The starting design is a nanobody that sits with its CDR3 along a strand of the target and against the neighbouring helices, while CDR2 covers an adjacent, largely hydrophobic patch. The target is an IS200/IS605 family transposase from an unclassified Prevotella.

Target sequence: MSKVFALYHIVFATSRRQPSLHGIDRQSFHRVIVNIAGEKNSKVFCINSVDDHLHLLVNLSATVSLSAFMNAIKAKSSSWVKHHSNSKTFTSWCSGYYACTVSPSMMKKSIAYIESQQEHHQRMNFDNEMRRIFEKLGLEYHPDELT

Starting nanobody: QVQLVESGGGLVQAGGSLRLSCAASGRTISDYTMGWFRQAPGKEREIVGAILTLMGITYYADSVRGRVTISRDYAQNTVYLQMNSLKPEDTAVYYCAANGNYLIGKSFGPGFVDYWGQGTQVTVSS

Modelled complex:
């Protein structure tokens, strides 16, 4: 059996960044996400969410494309939020997502970042957070790609 | 299917040290994030720390940071919790836990534990 580490930091948001995850049972929501990832033979190291977006750190299965993984995550979790959560306002996820590979040596730093999302969003909105992430990567951030 | 058995609990004086063991059987510990949780009387079960055994990445709760160390021994298929500078508020039942989804850190809450041990009592006297 091959040993493959394909670590991704993934971020995606609710449609138009509406705070439509407000008031949902976060533990149940995160459990749904982790279970979907397991169905795609992928392992979640860390998950956190706020009212308008979530972060994942995942080891993507070598047999699953990132697009197939994200399709499954978005489709099944959207159904759960609509039919099994307390949300009155959720309609859909935005069509895009952020994904970047993470080296194993950077896992602790990535986990710490993901775990502090509630603190970050006391000081910084989603667009400013994504702009900072892209700047650290030397990339240009276009907000329309994540709406 | 992994079975987890804790040992090493007992009575210890404040300021003392104690080493807990969690022996796993049925599956190798390398398949899991292994964790230690504790439950004091009248309180909810809380994480103490965890190790993603395959990669050696550790996490420690803020309440115990600097006072505990988690280690692993593949030959004995066992993880350990070394606790130092024990305080009366560390008195609790300590549980070994495993999750097969590699969750670590604050994401590894009780609701994400796939397998629990039976627990071992730690009592810290003043």
């Amino acid at each position: 059996m091959s040993k493959v580490f394909a670590l991704y930091h993934i971020v995606f948001a609710t449609s138009r960044r509406q705070p439509s995850l407000h008031g949902i049972d976060r533990q149940s929501f995160h459990r749904v996400i982790v279970n979907i990832a397991g169905e795609k033979n992928s392992k979640v190291f860390c998950i956190n969410s706020v009212d308008d977006h979530l972060h994942l750190l995942v080891n993507l299965s070598a047999t699953v494309s990132l697009s197939a993984f994200m399709n499954a995550i978005k489709a099944k979790s959207s159904s759960w939020v609509k039919h099994h959560s307390n949300s009155k306002t959720f309609t859909s996820w935005c069509s895009g997502y952020y994904a970047c590979t993470v080296s194993p040596s950077m896992m602790k730093k990535s986990i710490a970042y993901i775990e502090s999302q509630q603190e970050h969003h006391q000081r910084m909105n989603f667009d400013n957070e994504m702009r900072r992430i892209f700047e650290k990567l030397g990339l240009e951030y276009h907000p329309d790609e994540l709406t | 299917q992994v079975q987890l058995v804790e040992s090493g609990g007992g009575l210890v004086q404040a300021g003392g040290s104690l080493r807990l063991s969690c022996a796993a059987s049925g599956r190798t510990i390398s398949d899991y994030t292994m964790g230690w949780f504790r439950q004091a009387p009248g309180k909810e079960r809380e994480i103490v720390g965890a190790i993603l055994t395959l990669m050696g990445i550790t996490y420690y709760a803020d309440s115990v940071r600097g006072r505990v160390t988690i280690s692993r021994d593949y030959a004995q298929n066992t993880v350990y919790l070394q606790m130092n500078s024990l305080k009366p508020e560390d008195t609790a039942v300590y549980y070994c836990a495993a999750n097969g989804n590699y969750l670590i850190g604050k994401s590894f809450g009780p609701g994400f534990v796939d397998y629990w041990g039976q627990g071992t009592q730690v009592t810290v006297s003043s």

Residues are numbered sequentially along each chain, without an antibody scheme. Nothing here is measured in a laboratory: every structure and effect is computed.

Binder N101, L103 and I104 form backbone hydrogen bonds with target V44 and F45, and binder F112 lies against target Q27, H30, R31 and V34. In CDR2, L52, L54, M55 and I57 together cover target F5, F45, P104, M107 and K108. Each step applies swaps to the working design, the best binder so far.

## Step 1: L52W+L103Y

Introducing L52W+L103Y sharply decreases predicted affinity. The original leucines rest on target F45 and on V34 and V44, respectively. Larger aromatic rings may crowd these sites, but the variant has no reliable pose to confirm this.

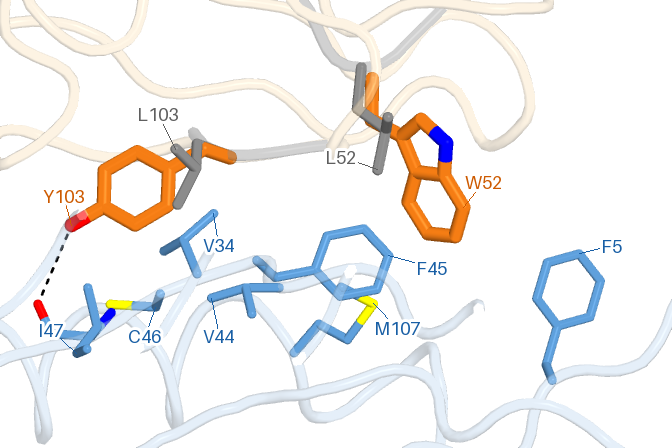
L103Y and L52W near target V34, V44 and F45, with old side chains gray, new ones orange and target residues blue. Throughout, dashed lines are the polar contacts of just the one model drawn; the text counts only contacts that most of the models share.

## Step 2: T58Y+Y59F+S107D

In modelled binding, the T58Y+Y59F+S107D variant is severely impaired. Binder T58 only grazes target K108 and binder Y59 makes no steady contact, whereas S107 hydrogen-bonds to the backbone of target I47. Aspartate may suit that backbone poorly, though the variant cannot be placed with confidence.

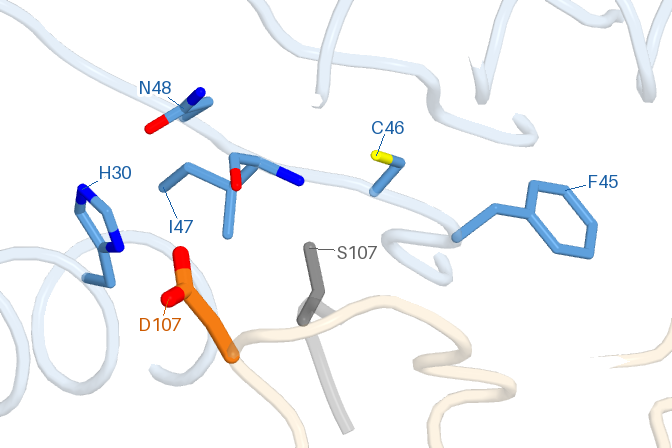
S107D near target C46, I47 and N48.

## Step 3: G100Q+L103V+F112Y

Once G100Q+L103V+F112Y is introduced, the nanobody is predicted to become a weaker binder. Q100 keeps the backbone bond to target K43, but the shorter V103 loses close packing and its bond to target V44. Y112 gives up target Q27 and H30, and binder S107 and G111 lose hydrogen bonds, suggesting a generally looser loop.

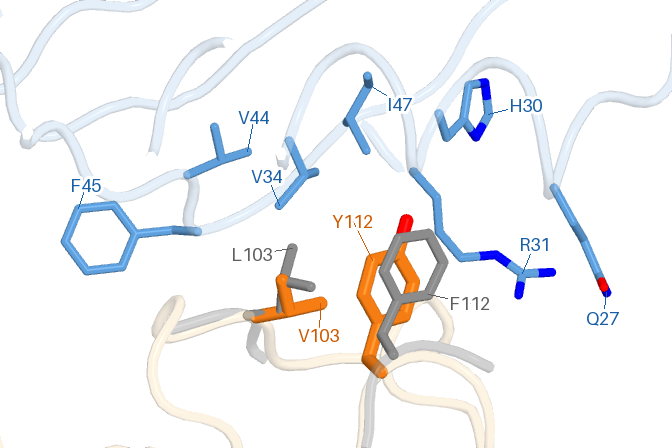
F112Y and L103V near target H30, R31, V34 and V44.

## Step 4: N101K+K106L

With N101K+K106L in the sequence, computed affinity is lower. Position 101 still contacts target V34 and V44, and position 106 still holds target E115, so the contacts do not explain the loss.

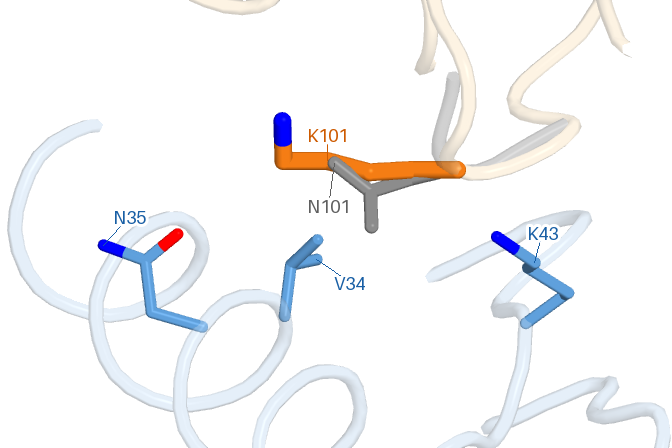
N101K near target V34, N35 and K43.

## Step 5: G105P+S107Y

Introducing G105P+S107Y greatly decreases expected affinity. Binder G105 originally brushes target E115 while S107 bonds to target I47; afterwards, no dependable pose emerges. Proline may restrict the loop's shape, and tyrosine may be too long to reproduce serine's bond.

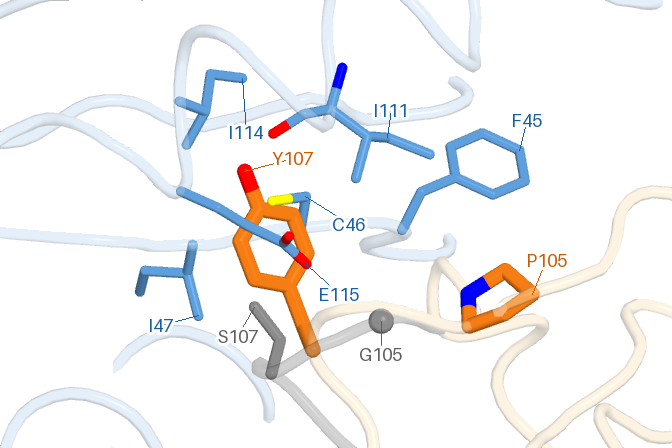
S107Y and G105P, laid onto the earlier pose, near target I47, I111 and E115.

## Step 6: N101L+I104F+S107W

Predicted binding of the N101L+I104F+S107W variant is strongly impaired. The replaced residues hydrogen-bond to the backbone of target V44, F45 and I47. The variant's placement is uncertain, but added bulk could plausibly keep the loop off this strand.

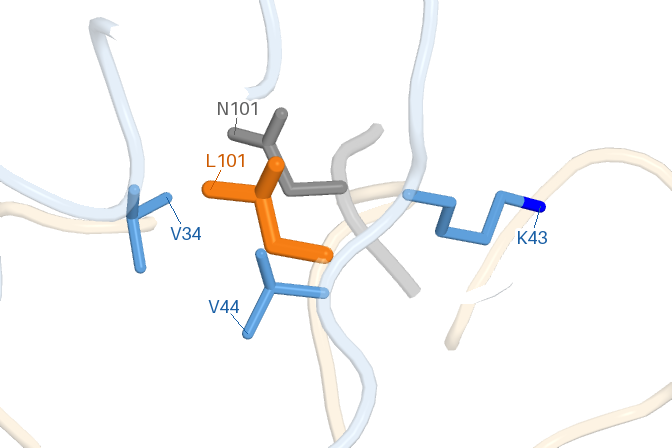
N101L near target V34, K43 and V44.

## Step 7: I57L+K106L

Once I57L+K106L is introduced, the nanobody is predicted to become a tighter binder. L57 retains the packing against target M107 and K108, and L106 retains both packing and a backbone bond with target E115. Leucine may fit either surface better, but the unchanged contacts cannot say which. This variant replaces the start as the working design.

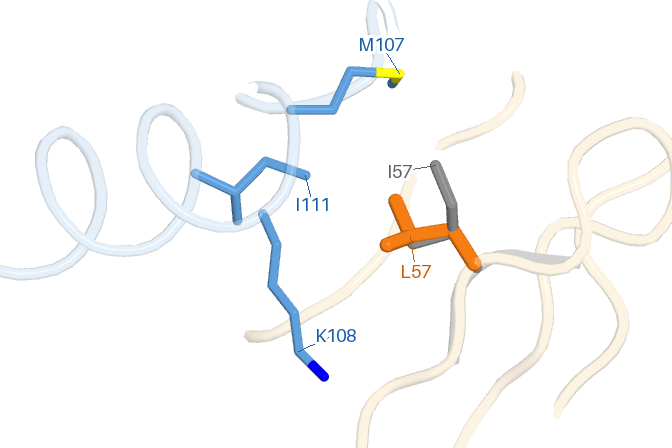
I57L near target M107, K108 and I111.

## Step 8: L52F+Y102W+L103E

With L52F+Y102W+L103E in place, modelled affinity is much lower. Binder L52 and Y102 had shared target F45, and L103 had covered target V34 and V44. No trustworthy pose remains. Burying a carboxylate against two valines is probably costly, and the larger rings may add crowding.

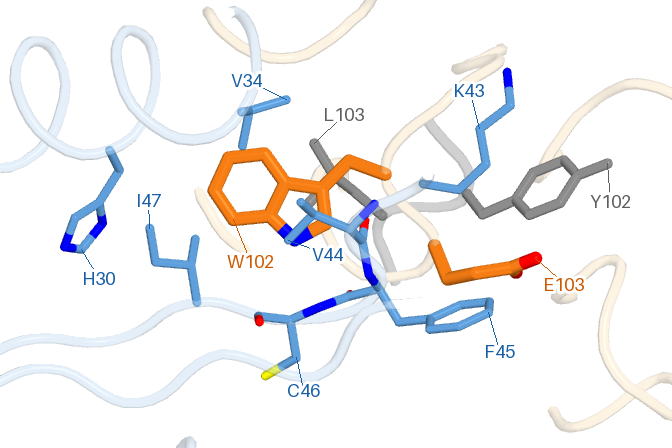
Y102W and L103E, laid onto the earlier pose, near target V34, K43, V44 and F45.

## Step 9: L54Y+G105Y+F112D

Introducing L54Y+G105Y+F112D steeply decreases computed affinity. Beforehand, L54 touches target F5 and F112 lies on target Q27, H30 and R31; the new contacts are unresolved. Aspartate removes a broad nonpolar surface, and tyrosine may not fit where glycine did.

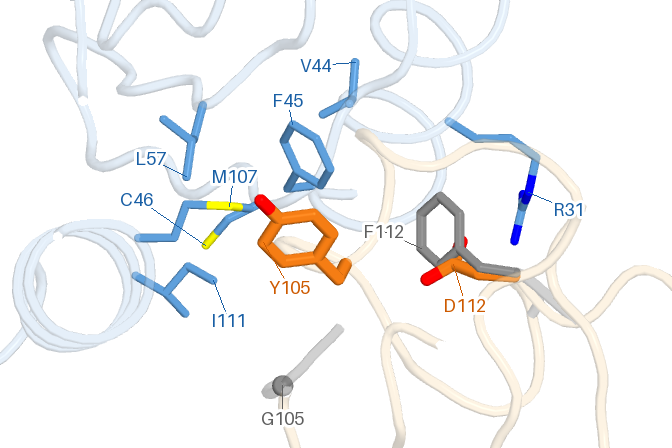
F112D and G105Y, laid onto the earlier pose, with target R31, F45, C46 and I111.

## Step 10: N101K+I104V

In predicted binding, the N101K+I104V variant is heavily impaired. V104 keeps the backbone bond to target F45, but K101 loses the one to target V44, and binder F112 leaves target Q27. Lysine at 101 also accompanied the loss in step 4, perhaps because target K43 carries the same charge nearby, though neither step isolates it.

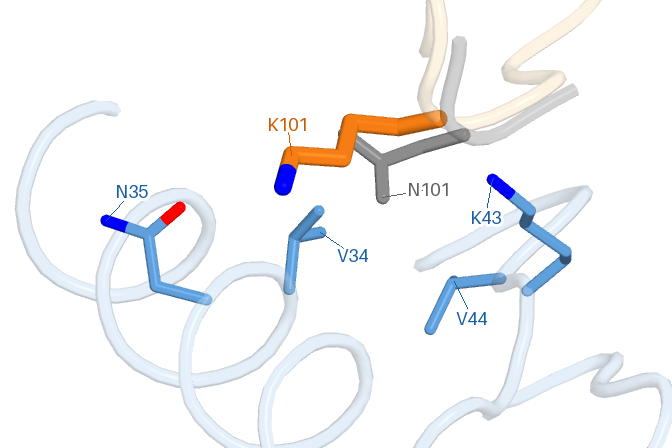
N101K near target V34, N35, K43 and V44.

## Step 11: L57I+L103I

Once L57I+L103I is introduced, the nanobody is expected to bind far more weakly. The restored I57 keeps the same partners. I103 holds target V44 but loses V34, which binder F112 now touches, and binder G111 loses its bond to target R31. As with valine in step 3, a side chain branched next to the backbone seems less able to span both target valines, although the reversal at 57 may also contribute.

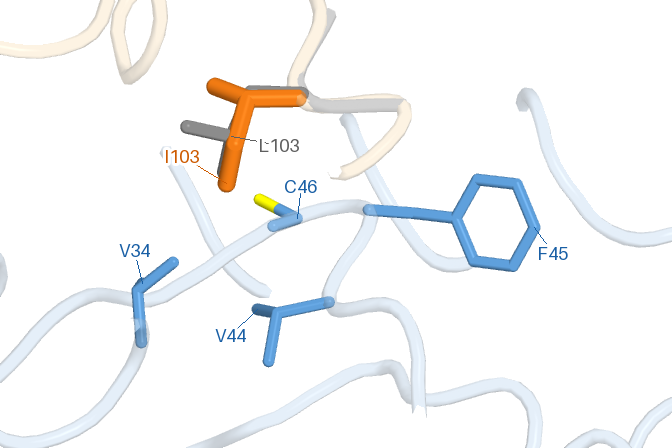
L103I near target V34, V44 and F45.

## Step 12: G100A+G105D

With G100A+G105D in the sequence, predicted affinity is far lower. G100 had bonded through its backbone to target K43, and G105 had skimmed target E115. Aspartate might repel that glutamate or strain the loop, but without a credible pose this is conjecture.

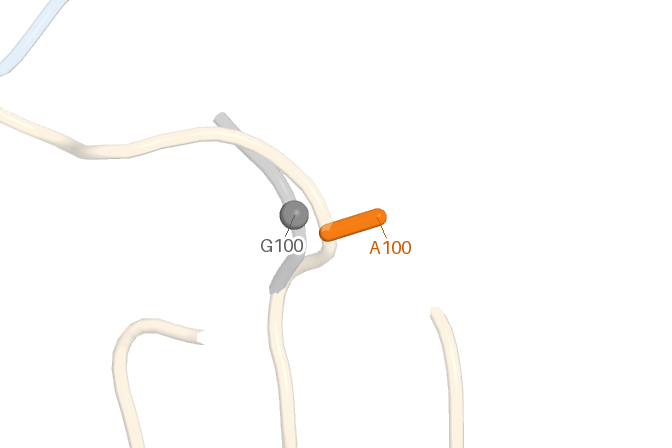
G100A, laid onto the earlier pose, with no target residue close enough to draw.

## Step 13: L52I+L54S+F112L

Introducing L52I+L54S+F112L increases modelled affinity. I52 stays on target F45, while S54 lets go of target F5. L112 keeps target H30 and R31, exchanges Q27 for V34, and adds a backbone bond to R31.

Nearby, binder Y102 takes over from N101 in backbone pairing with target V44. N101 leaves target V34 and now bonds to V44 through its side chain, and binder G111 gains a backbone bond to target Q27. The smaller leucine may let the loop settle, though no swap can be credited alone. All three enter the working design.

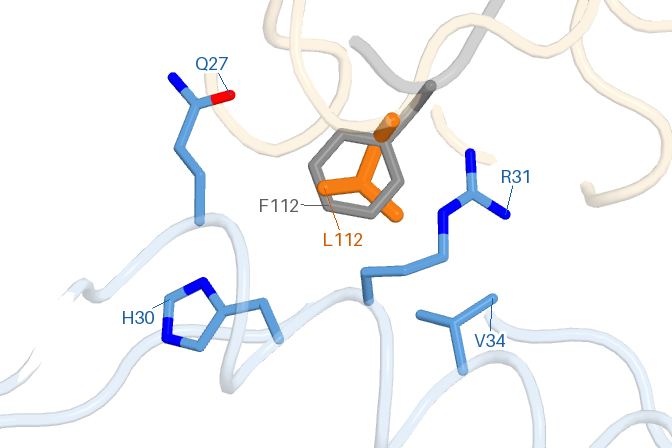
F112L near target Q27, H30, R31 and V34.

## Step 14: G100V+G111R

Computed binding of the G100V+G111R variant is improved. Both positions keep their backbone bonds, to target K43 and Q27 respectively. R111 also forms a salt bridge with target D25, hydrogen-bonds to S28 and lies against Q27. Arginine's long stem and charged tip suit this polar site and probably explain the gain, although valine may contribute. Both swaps are carried forward.

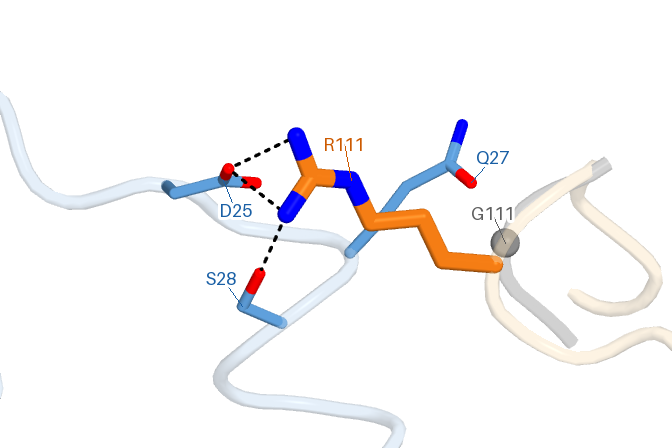
G111R near target D25, Q27 and S28.

## Step 15: N101D+L112I

Once N101D+L112I is introduced, the nanobody is predicted to become a much weaker binder. D101 loses the bond to target V44, plausibly because aspartate lacks asparagine's hydrogen-bond donor. I112 retains target R31 but loses H30 and V34. Contacts regained by binder M55 and I104, with target M107 and F45, do not compensate.

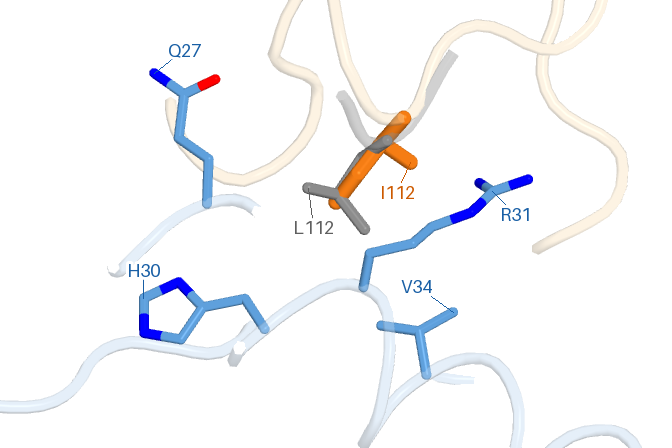
L112I near target H30, R31 and V34.

## Step 16: V100E+Y102W

With V100E+Y102W in place, expected affinity is much lower. E100 keeps the backbone bond to target K43. W102 still lies on target K43 and F45 but no longer pairs with V44, so the larger ring may displace the backbone. Despite some gains elsewhere, binder R111 loses its bond to target Q27 and binder L112 leaves target H30.

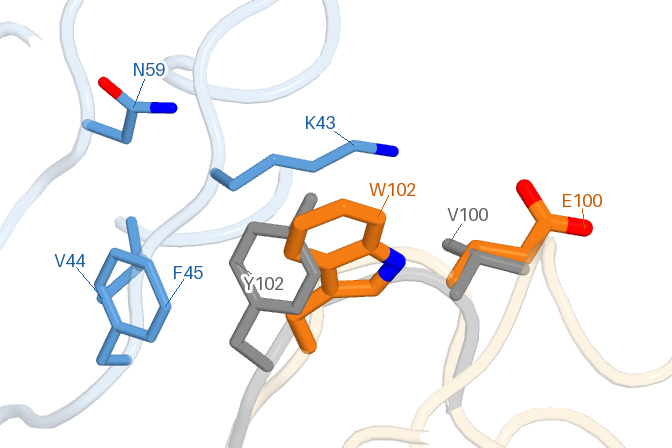
Y102W and V100E near target K43, V44 and F45.

## Step 17: V100R+N101F+L106P

Introducing V100R+N101F+L106P greatly decreases predicted affinity. R100 gains a bond to target N35 but brings its positive charge close to target R31. F101 trades the bond to target V44 for packing on V34. P106, lacking a backbone NH, loses the bond to target E115. Any of these could contribute.

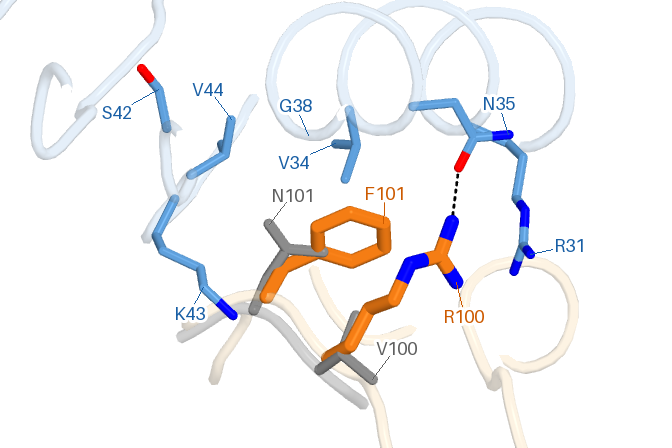
N101F and V100R near target R31, V34, N35 and V44.

## What the target wants

The best design is that of step 14, which carries L52I+L54S+I57L+G100V+K106L+G111R+F112L. It is predicted to bind far better than the start, with a confidently modelled interface.

Final nanobody: QVQLVESGGGLVQAGGSLRLSCAASGRTISDYTMGWFRQAPGKEREIVGAIITSMGLTYYADSVRGRVTISRDYAQNTVYLQMNSLKPEDTAVYYCAANVNYLIGLSFGPRLVDYWGQGTQVTVSS

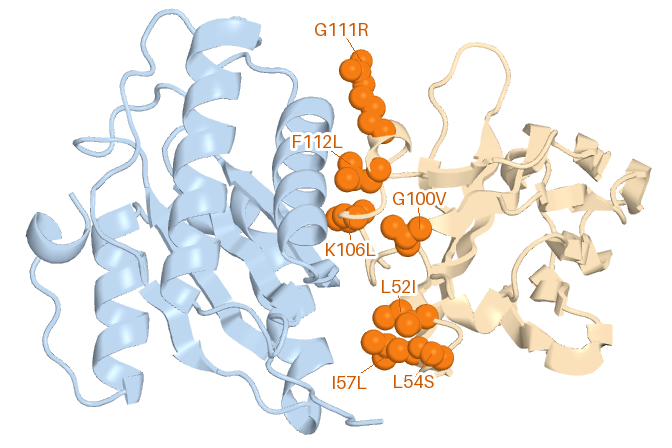
The final complex, with the target pale blue, the binder pale orange and side chains that differ from the start as orange spheres.

The predictions favor a CDR3 that hydrogen-bonds along the target strand from K43 to I47. On the binder, that means asparagine as a donor at 101, tyrosine at 102 over target K43 and F45, leucine at 103 spanning target V34 and V44, and a small serine at 107. Binder positions 100 and 106 bond through their backbones and accommodate valine and leucine, respectively.

Around this core, the favored binder has leucine at 112 against target H30, R31 and V34, with salt bridges from binder R111 to target D25 and binder D114 to target R31. In CDR2, the medium-sized hydrophobic I52, M55 and L57 cover target F45, F5 and K108, while contact from position 54 appears dispensable.

The predictions disfavor aromatic bulk at binder 52, 103 and 107, tryptophan at 102, branching next to the backbone at 103 or 112, acidic groups on nonpolar surfaces, proline at 106, and the replacements tried for N101 and G105. Because every swap came with others, these preferences remain inferences from combinations.